Client: The target is a DUF4254 domain-containing protein from Nocardia, possibly just one domain of it.

Target sequence: MSRPERPHSAASGMLPTNDQVLEAMAGNVRDFHPVLVAACELAEWHGLRARATSTADHEIDCARAMLVRNIDRWVAGEVPRPHGGATMHSETLGMVVDRLARFSVDAYGVLAHGAPAGELHFAWKRLAELTIAYGDLAGAVAARDRRLPDLSAAGLDRGGR

Starting binder: MDKEEFLERVKEKIEESGFSEEEKEELYDFVEEFLEEVEEGNDLGKTLSLFISSLAKSLLNMDEPSAKKFLALASIMMLAKDYVEYEEEVEEEE

This is the structural model for those sequences.
């Protein structure tokens, strides 16, 4: 017949949309794109931090750092190189996704607990702003107009180079 | 939470969120219709989750008073989602 294709993998070097990322962080991963899987796991770790004691914080920080590095390794290997005139972004993609996950968990938390209107508005507004910023960043990266820092080789190496 | 607690929390949110009397009446009508859908066995949980996940992008087009009312509505929908999940647990026990 024909060679089986794996079209449900997004993996063609395209960054997921901001809607896909928000859905993944809410637990709805329909596409196993590496960035979406990592975003979902980052949201789970941020959720655990909301309930964690001080002894769990180190494990959570290490797990998040590993997921950020995994995102950045995927970007370094799969996203097209920027044009020579591209502007430099201040953060890696993994850093942006990690902050999105934190903001998402916080926003859902204040919604679930019925927080006062001001706190609720603040949490959702900052999530909304970062969500739009991610979408703009993803678009600019896809157009090769924005360069992302590549810190994936540095990883968790404290003594290194 | 059970039905009685759900209704108490929803009433509290409706009364404390700055809605007009006409808006409150519409919200109470919505809650009544929602309870009918739950009693008919309709699963609204996914629809509620998708609405909440789309909320972030809607807020930037609103002034602050409108955003706060919209978020009050989202809080009511979160309570509804929690109630739907409770009803599913009770049905599984029977």
């Amino acid at each position: 017949m024909s060679r089986p294709e794996r079209p449900h993998s997004a993996a063609s070097g395209m960054l997921p949309t901001n809607d896909q990322v928000l859905e993944a962080m809410a637990g709805n991963v329909r596409d196993f794109h590496p960035v979406l899987v990592a975003a979902c796991e980052l949201a789970e770790w941020h959720g655990l931090r909301a309930r964690a004691t001080s002894t769990a914080d180190h494990e959570i920080d290490c797990a998040r750092a590993m997921l950020v590095r995994n995102i950045d390794r995927w970007v370094a290997g799969e996203v097209p190189r920027p044009h020579g005139g591209a502007t430099m972004h201040s953060e890696t993609l993994g850093m942006v996704v990690d902050r999105l996950a934190r903001f998402s968990v916080d926003a859902y938390g204040v919604l679930a607990h019925g927080a006062p209107a001001g706190e609720l508005h603040f949490a959702w507004k900052r999530l909304a702003e970062l969500t739009i910023a991610y979408g703009d960043l993803a678009g600019a990266v896809a157009a090769r107009d924005r360069r992302l820092p590549d810190l994936s080789a540095a990883g968790l190496d404290r003594g290194g180079r | 939470m059970d039905k009685e607690e759900f209704l108490e929390r929803v009433k509290e949110k409706i009364e404390e969120s700055g809605f007009s009397e006409e808006e409150k009446e519409e919200l109470y009508d919505f809650v009544e219709e929602f309870l009918e859908e739950v009693e008919e066995g309709n699963d609204l949980g996914k629809t509620l989750s998708l609405f909440i996940s789309s909320l972030a992008k809607s807020l930037l087009n609103m002034d602050e008073p409108s955003a706060k009312k919209f978020l009050a509505l989202a809080s009511i929908m979160m309570l509804a989602k929690d109630y739907v999940e409770y009803e599913e647990e009770v049905e599984e026990e029977e």

Consultant: Every structure and outcome here comes from computer prediction, with nothing measured in a laboratory.

Client: What does the first round, I52→M/S75→Q on the binder, do?

Consultant: The modelled interaction gets much stronger, making this the best design so far. The starting binder has no reliable placement. Now M52, on binder helix 3, nestles against target Y108, L111 and W124, while Q75, on helix 4, meets target L111 and L120. Flexible methionine plausibly fits this hydrophobic patch better than branched isoleucine, though either swap could drive the gain.

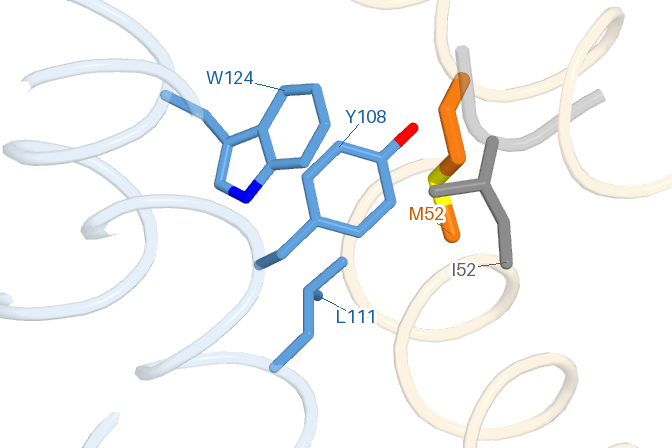
I52→M beside target Y108, L111 and W124, with the old side chain gray, the new one orange and target residues blue. Each close-up shows one of several predicted models, with close polar atoms joined by dashes; the description keeps to bonds found in a majority of the models.

Client: Keeping those, what about A56→R/L60→E?

Consultant: The binder is predicted to bind far worse and loses its defined position. On helix 3, A56 rests against target L127, and L60 against target K125, A128, E129 and I132. Arginine may crowd the first site, while glutamate may be repelled by E129 at the second.

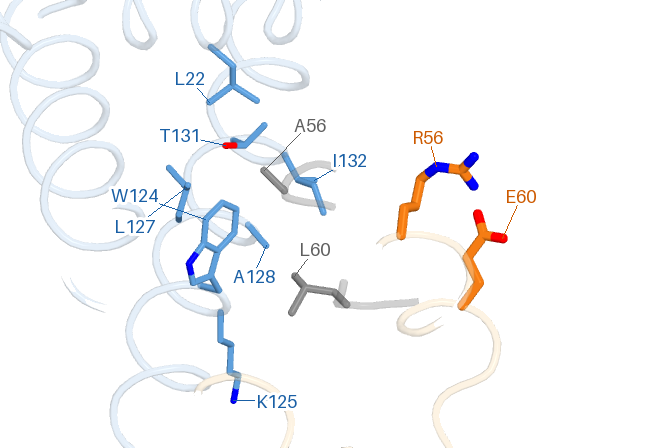
A56→R/L60→E laid onto the earlier pose, near target L127, A128 and I132.

Client: And K13→N/M78→I?

Consultant: The modelled interface deteriorates sharply. Binder position 13, on helix 1, makes no lasting target contact either way. On helix 4, M78 touches target Y108, L111 and A112, but isoleucine misses Y108. Shorter reach may be responsible, though the other swap could contribute.

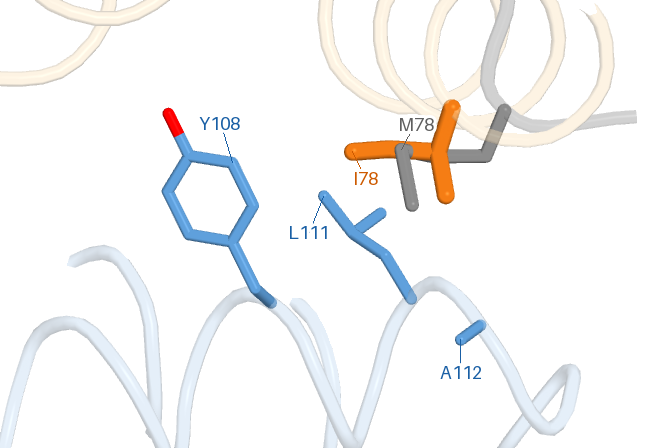
M78→I near target Y108, L111 and A112.

Client: How does L50→W/M78→F fare?

Consultant: It is predicted to bind much worse. Binder L50 grazes target E23, whereas tryptophan finds no stable partner. F78 keeps only target L111, losing Y108 and A112. Both replacements for M78 are hydrophobic, so shape probably matters too.

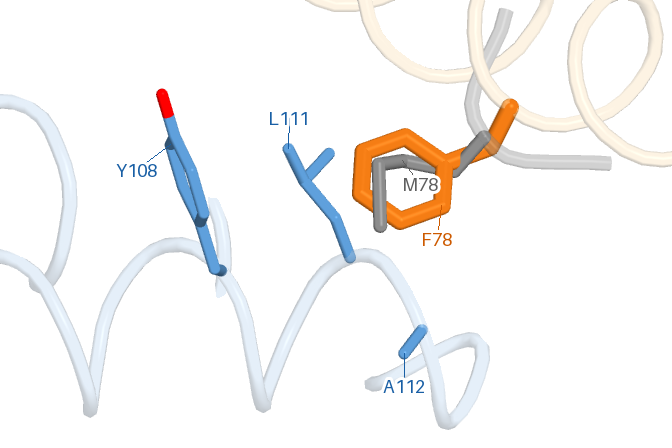
M78→F beside target Y108, L111 and A112.

Client: What happens with A56→M/Q75→K?

Consultant: The modelled interaction gets far weaker, and the binder's placement becomes uncertain. Methionine, like arginine, may be too large for A56's spot against target L127. Alternatively, lysine's charge may sit poorly where Q75 meets target L111 and L120.

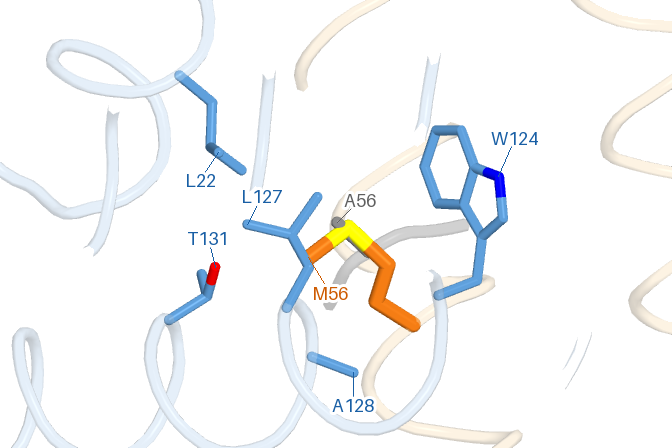
A56→M near target W124, L127 and A128.

Client: What about K46→F/K57→R, both on helix 3?

Consultant: The modelled interface deteriorates badly, leaving no dependable pose. Phenylalanine removes a like-charge pairing between binder K46 and target R30, and arginine could in principle preserve K57's salt bridge to target D19. The contacts therefore don't explain this loss.

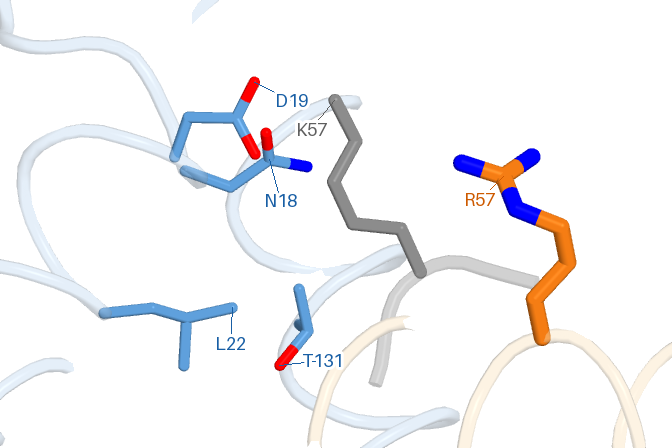
K57→R laid onto the earlier pose, near target N18 and D19.

Client: And the round with L55→R/L71→Q?

Consultant: That binder is predicted to bind far worse, with no settled position. L55 on helix 3 and L71 on helix 4 both lean on target W124, and L71 also reaches target L120 and H121. Polar replacements probably spoil this hydrophobic cover around the tryptophan.

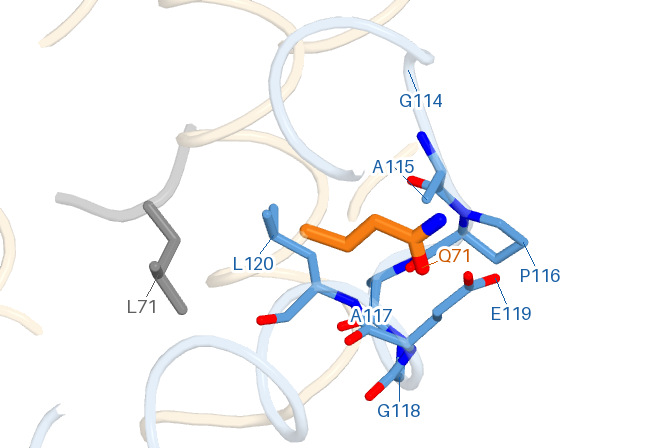
L71→Q laid onto the earlier pose, near target G114, A115 and L120.

Client: What comes of K57→H/L59→Y?

Consultant: The modelled interface improves greatly, and this becomes the best design so far. On helix 3, L59 touches target W124, K125 and A128. Tyrosine gives up A128 but keeps the others, and adds both packing and a hydrogen bond with target H121. H57 loses the salt bridge, only brushing target N18, D19, T131 and I132, while binder L71 lets go of L120 and H121. Tyrosine's ring and hydroxyl are the likelier source of the gain, though it isn't tried alone.

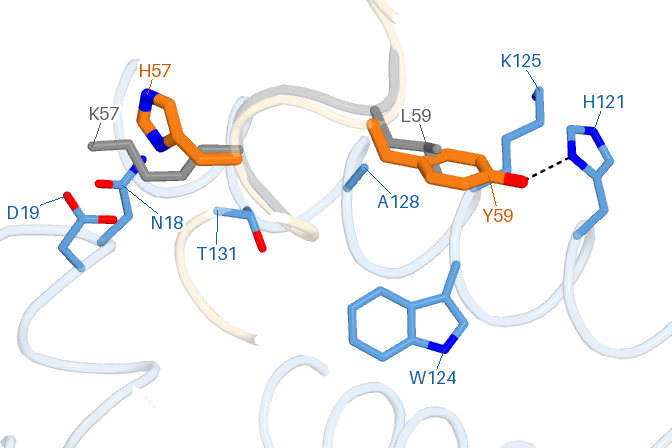
K57→H/L59→Y with target D19, H121, W124 and K125.

Client: Building on that, what does G18→D/H57→K do?

Consultant: The modelled interaction is essentially unchanged, so the best design so far keeps G18 and H57. Binder position 18, in a loop, has no persistent target contact with either residue. K57 sits against target N18 and restores the salt bridge to D19. That bridge apparently adds little, which supports crediting tyrosine in the previous round.

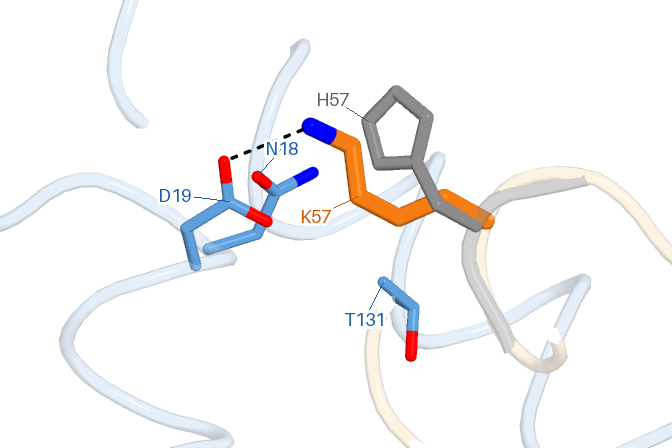
H57→K near target N18, D19 and T131.

Client: How about H57→N/Y59→R?

Consultant: Much weaker is how the modelled interaction comes out, and the pose is no longer trustworthy. Binder H57 has only light contacts to lose, so suspicion falls on position 59. Arginine removes the ring lying against target H121 and W124 and brings positive charge near target K125.

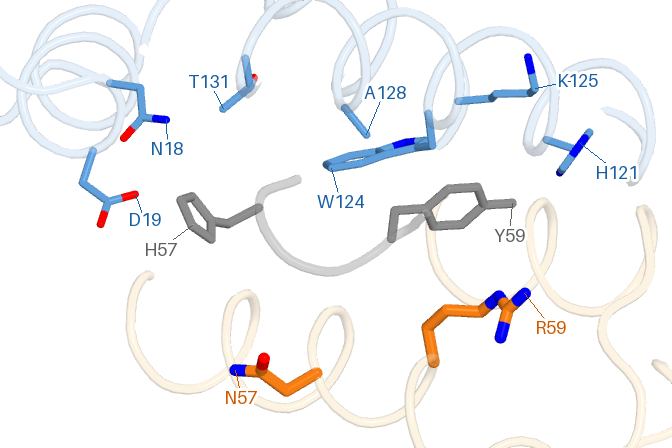
H57→N/Y59→R laid onto the earlier pose, near target D19, H121, W124 and K125.

Client: What does K46→D/A74→L give?

Consultant: A design predicted to bind far worse, with no clear placement. Binder K46 now just skims target N28, while A74, on helix 4, lies against target L111. Leucine may overfill that space, but the charge reversal at 46 can't be excluded.

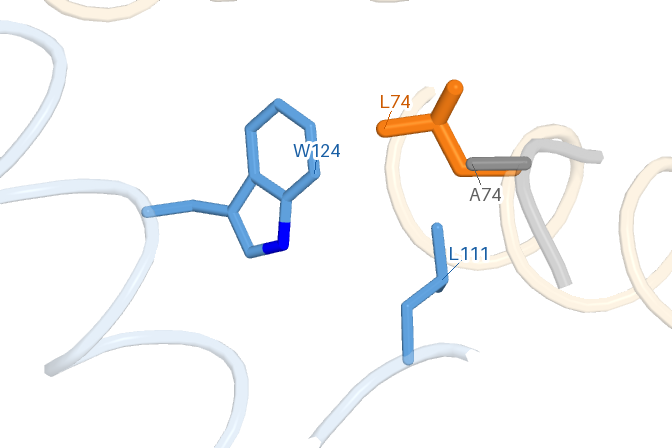
A74→L beside target L111 and W124.

Client: And M52→I/Y59→L, restoring two starting residues?

Consultant: The modelled interface deteriorates severely and loses its defined arrangement. The swaps remove M52's fit against target Y108, L111 and W124, and Y59's hydrogen bond to target H121. Earlier designs hold a pose with L59, which suggests that losing methionine matters considerably.

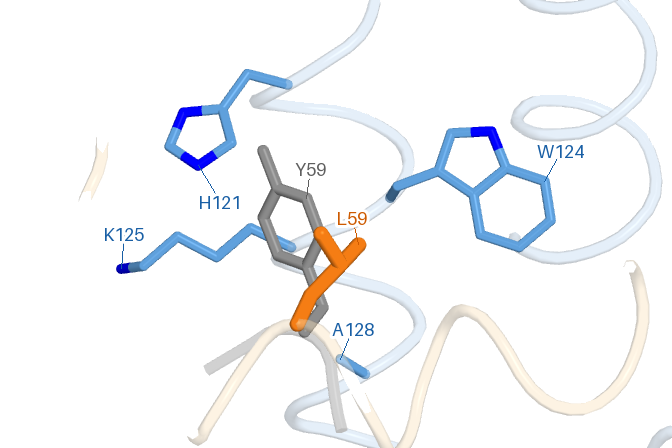
Y59→L near target H121, W124, K125 and A128.

Client: What is the result of S53→A/A74→L?

Consultant: The modelled interaction gets much weaker, with no reliable docking. Binder S53, on helix 3, touches target L22 and hydrogen-bonds to target E23, a bond alanine cannot make. Leucine at 74 may again crowd target L111, so the blame can't be apportioned.

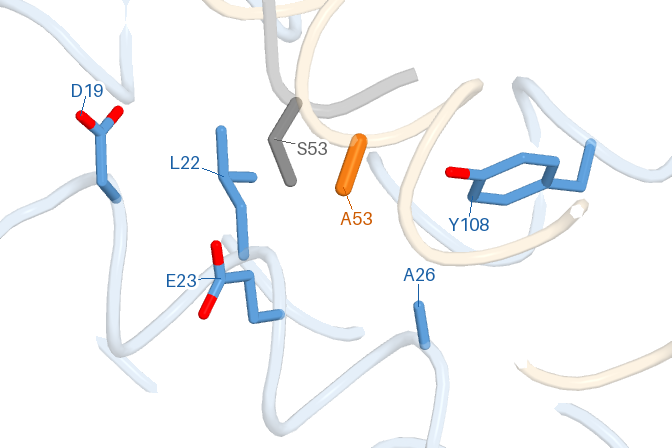
S53→A near target L22 and E23.

Client: What about Y59→K/L60→V?

Consultant: The binder is predicted to bind much worse, and its position is unresolved. Lysine, like arginine, replaces the ring at target H121 and W124 with a positive charge near K125. Valine may be too short to match L60's contacts with target A128, E129 and I132.

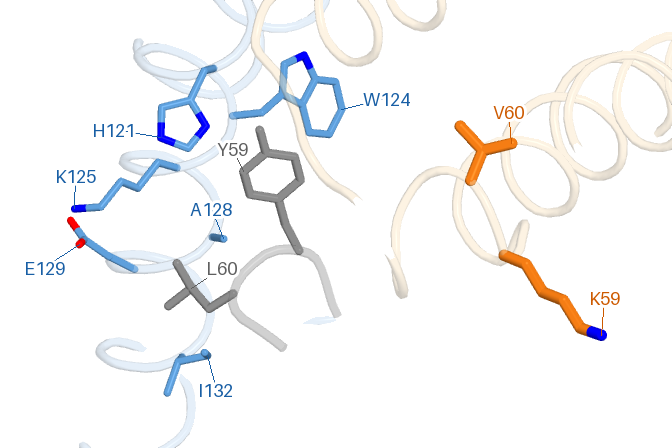
Y59→K/L60→V laid onto the earlier pose, near target H121, K125, A128 and I132.

Client: And L44→P/E64→L?

Consultant: The modelled interface deteriorates steeply, leaving the pose uncertain. Neither original binder residue holds a lasting target contact, so the contacts offer no explanation. Proline could disturb helix 3, or leucine could alter how helix 4 packs.

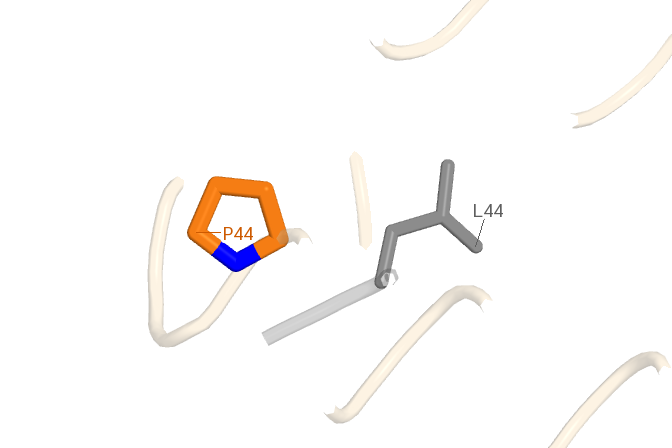
L44→P, with no target residue close enough to be drawn.

Client: Which design is best overall?

Consultant: The one carrying I52→M/K57→H/L59→Y/S75→Q. It is predicted to bind far better than the start, with a confidently modelled interface.

Final binder: MDKEEFLERVKEKIEESGFSEEEKEELYDFVEEFLEEVEEGNDLGKTLSLFMSSLAHSYLNMDEPSAKKFLALAQIMMLAKDYVEYEEEVEEEE

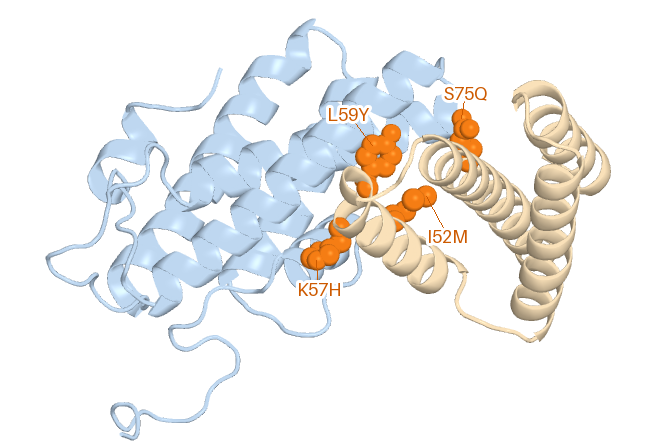
The whole final complex, with the target pale blue, the binder pale orange and side chains that differ from the start as orange spheres.

Client: So what does this target want from a binder?

Consultant: The predictions favor hydrophobic cover from binder helices 3 and 4 over target Y108, L111 and W124. That means flexible methionines at binder 52 and 78, leucines at 55 and 71 against W124, and glutamine at 75 against L111. They favor tyrosine at 59, hydrogen-bonding to target H121, and leucine at 60, reaching target A128, E129 and I132.

Small alanines suit binder 56 and 74, facing target L127 and L111 respectively. Binder S49 and S53 supply hydrogen bonds to target E23, with S49 also bonding to N28 and L50 resting against E23. Position 57 accepts histidine or lysine, so the salt bridge to target D19 looks optional.

The predictions disfavor bulk at binder 56 and 74, branched or aromatic replacements at 78, positive charge at 59, polar replacements for the interface leucines, and proline in helix 3. Because the swaps come in pairs, each of these preferences remains an inference.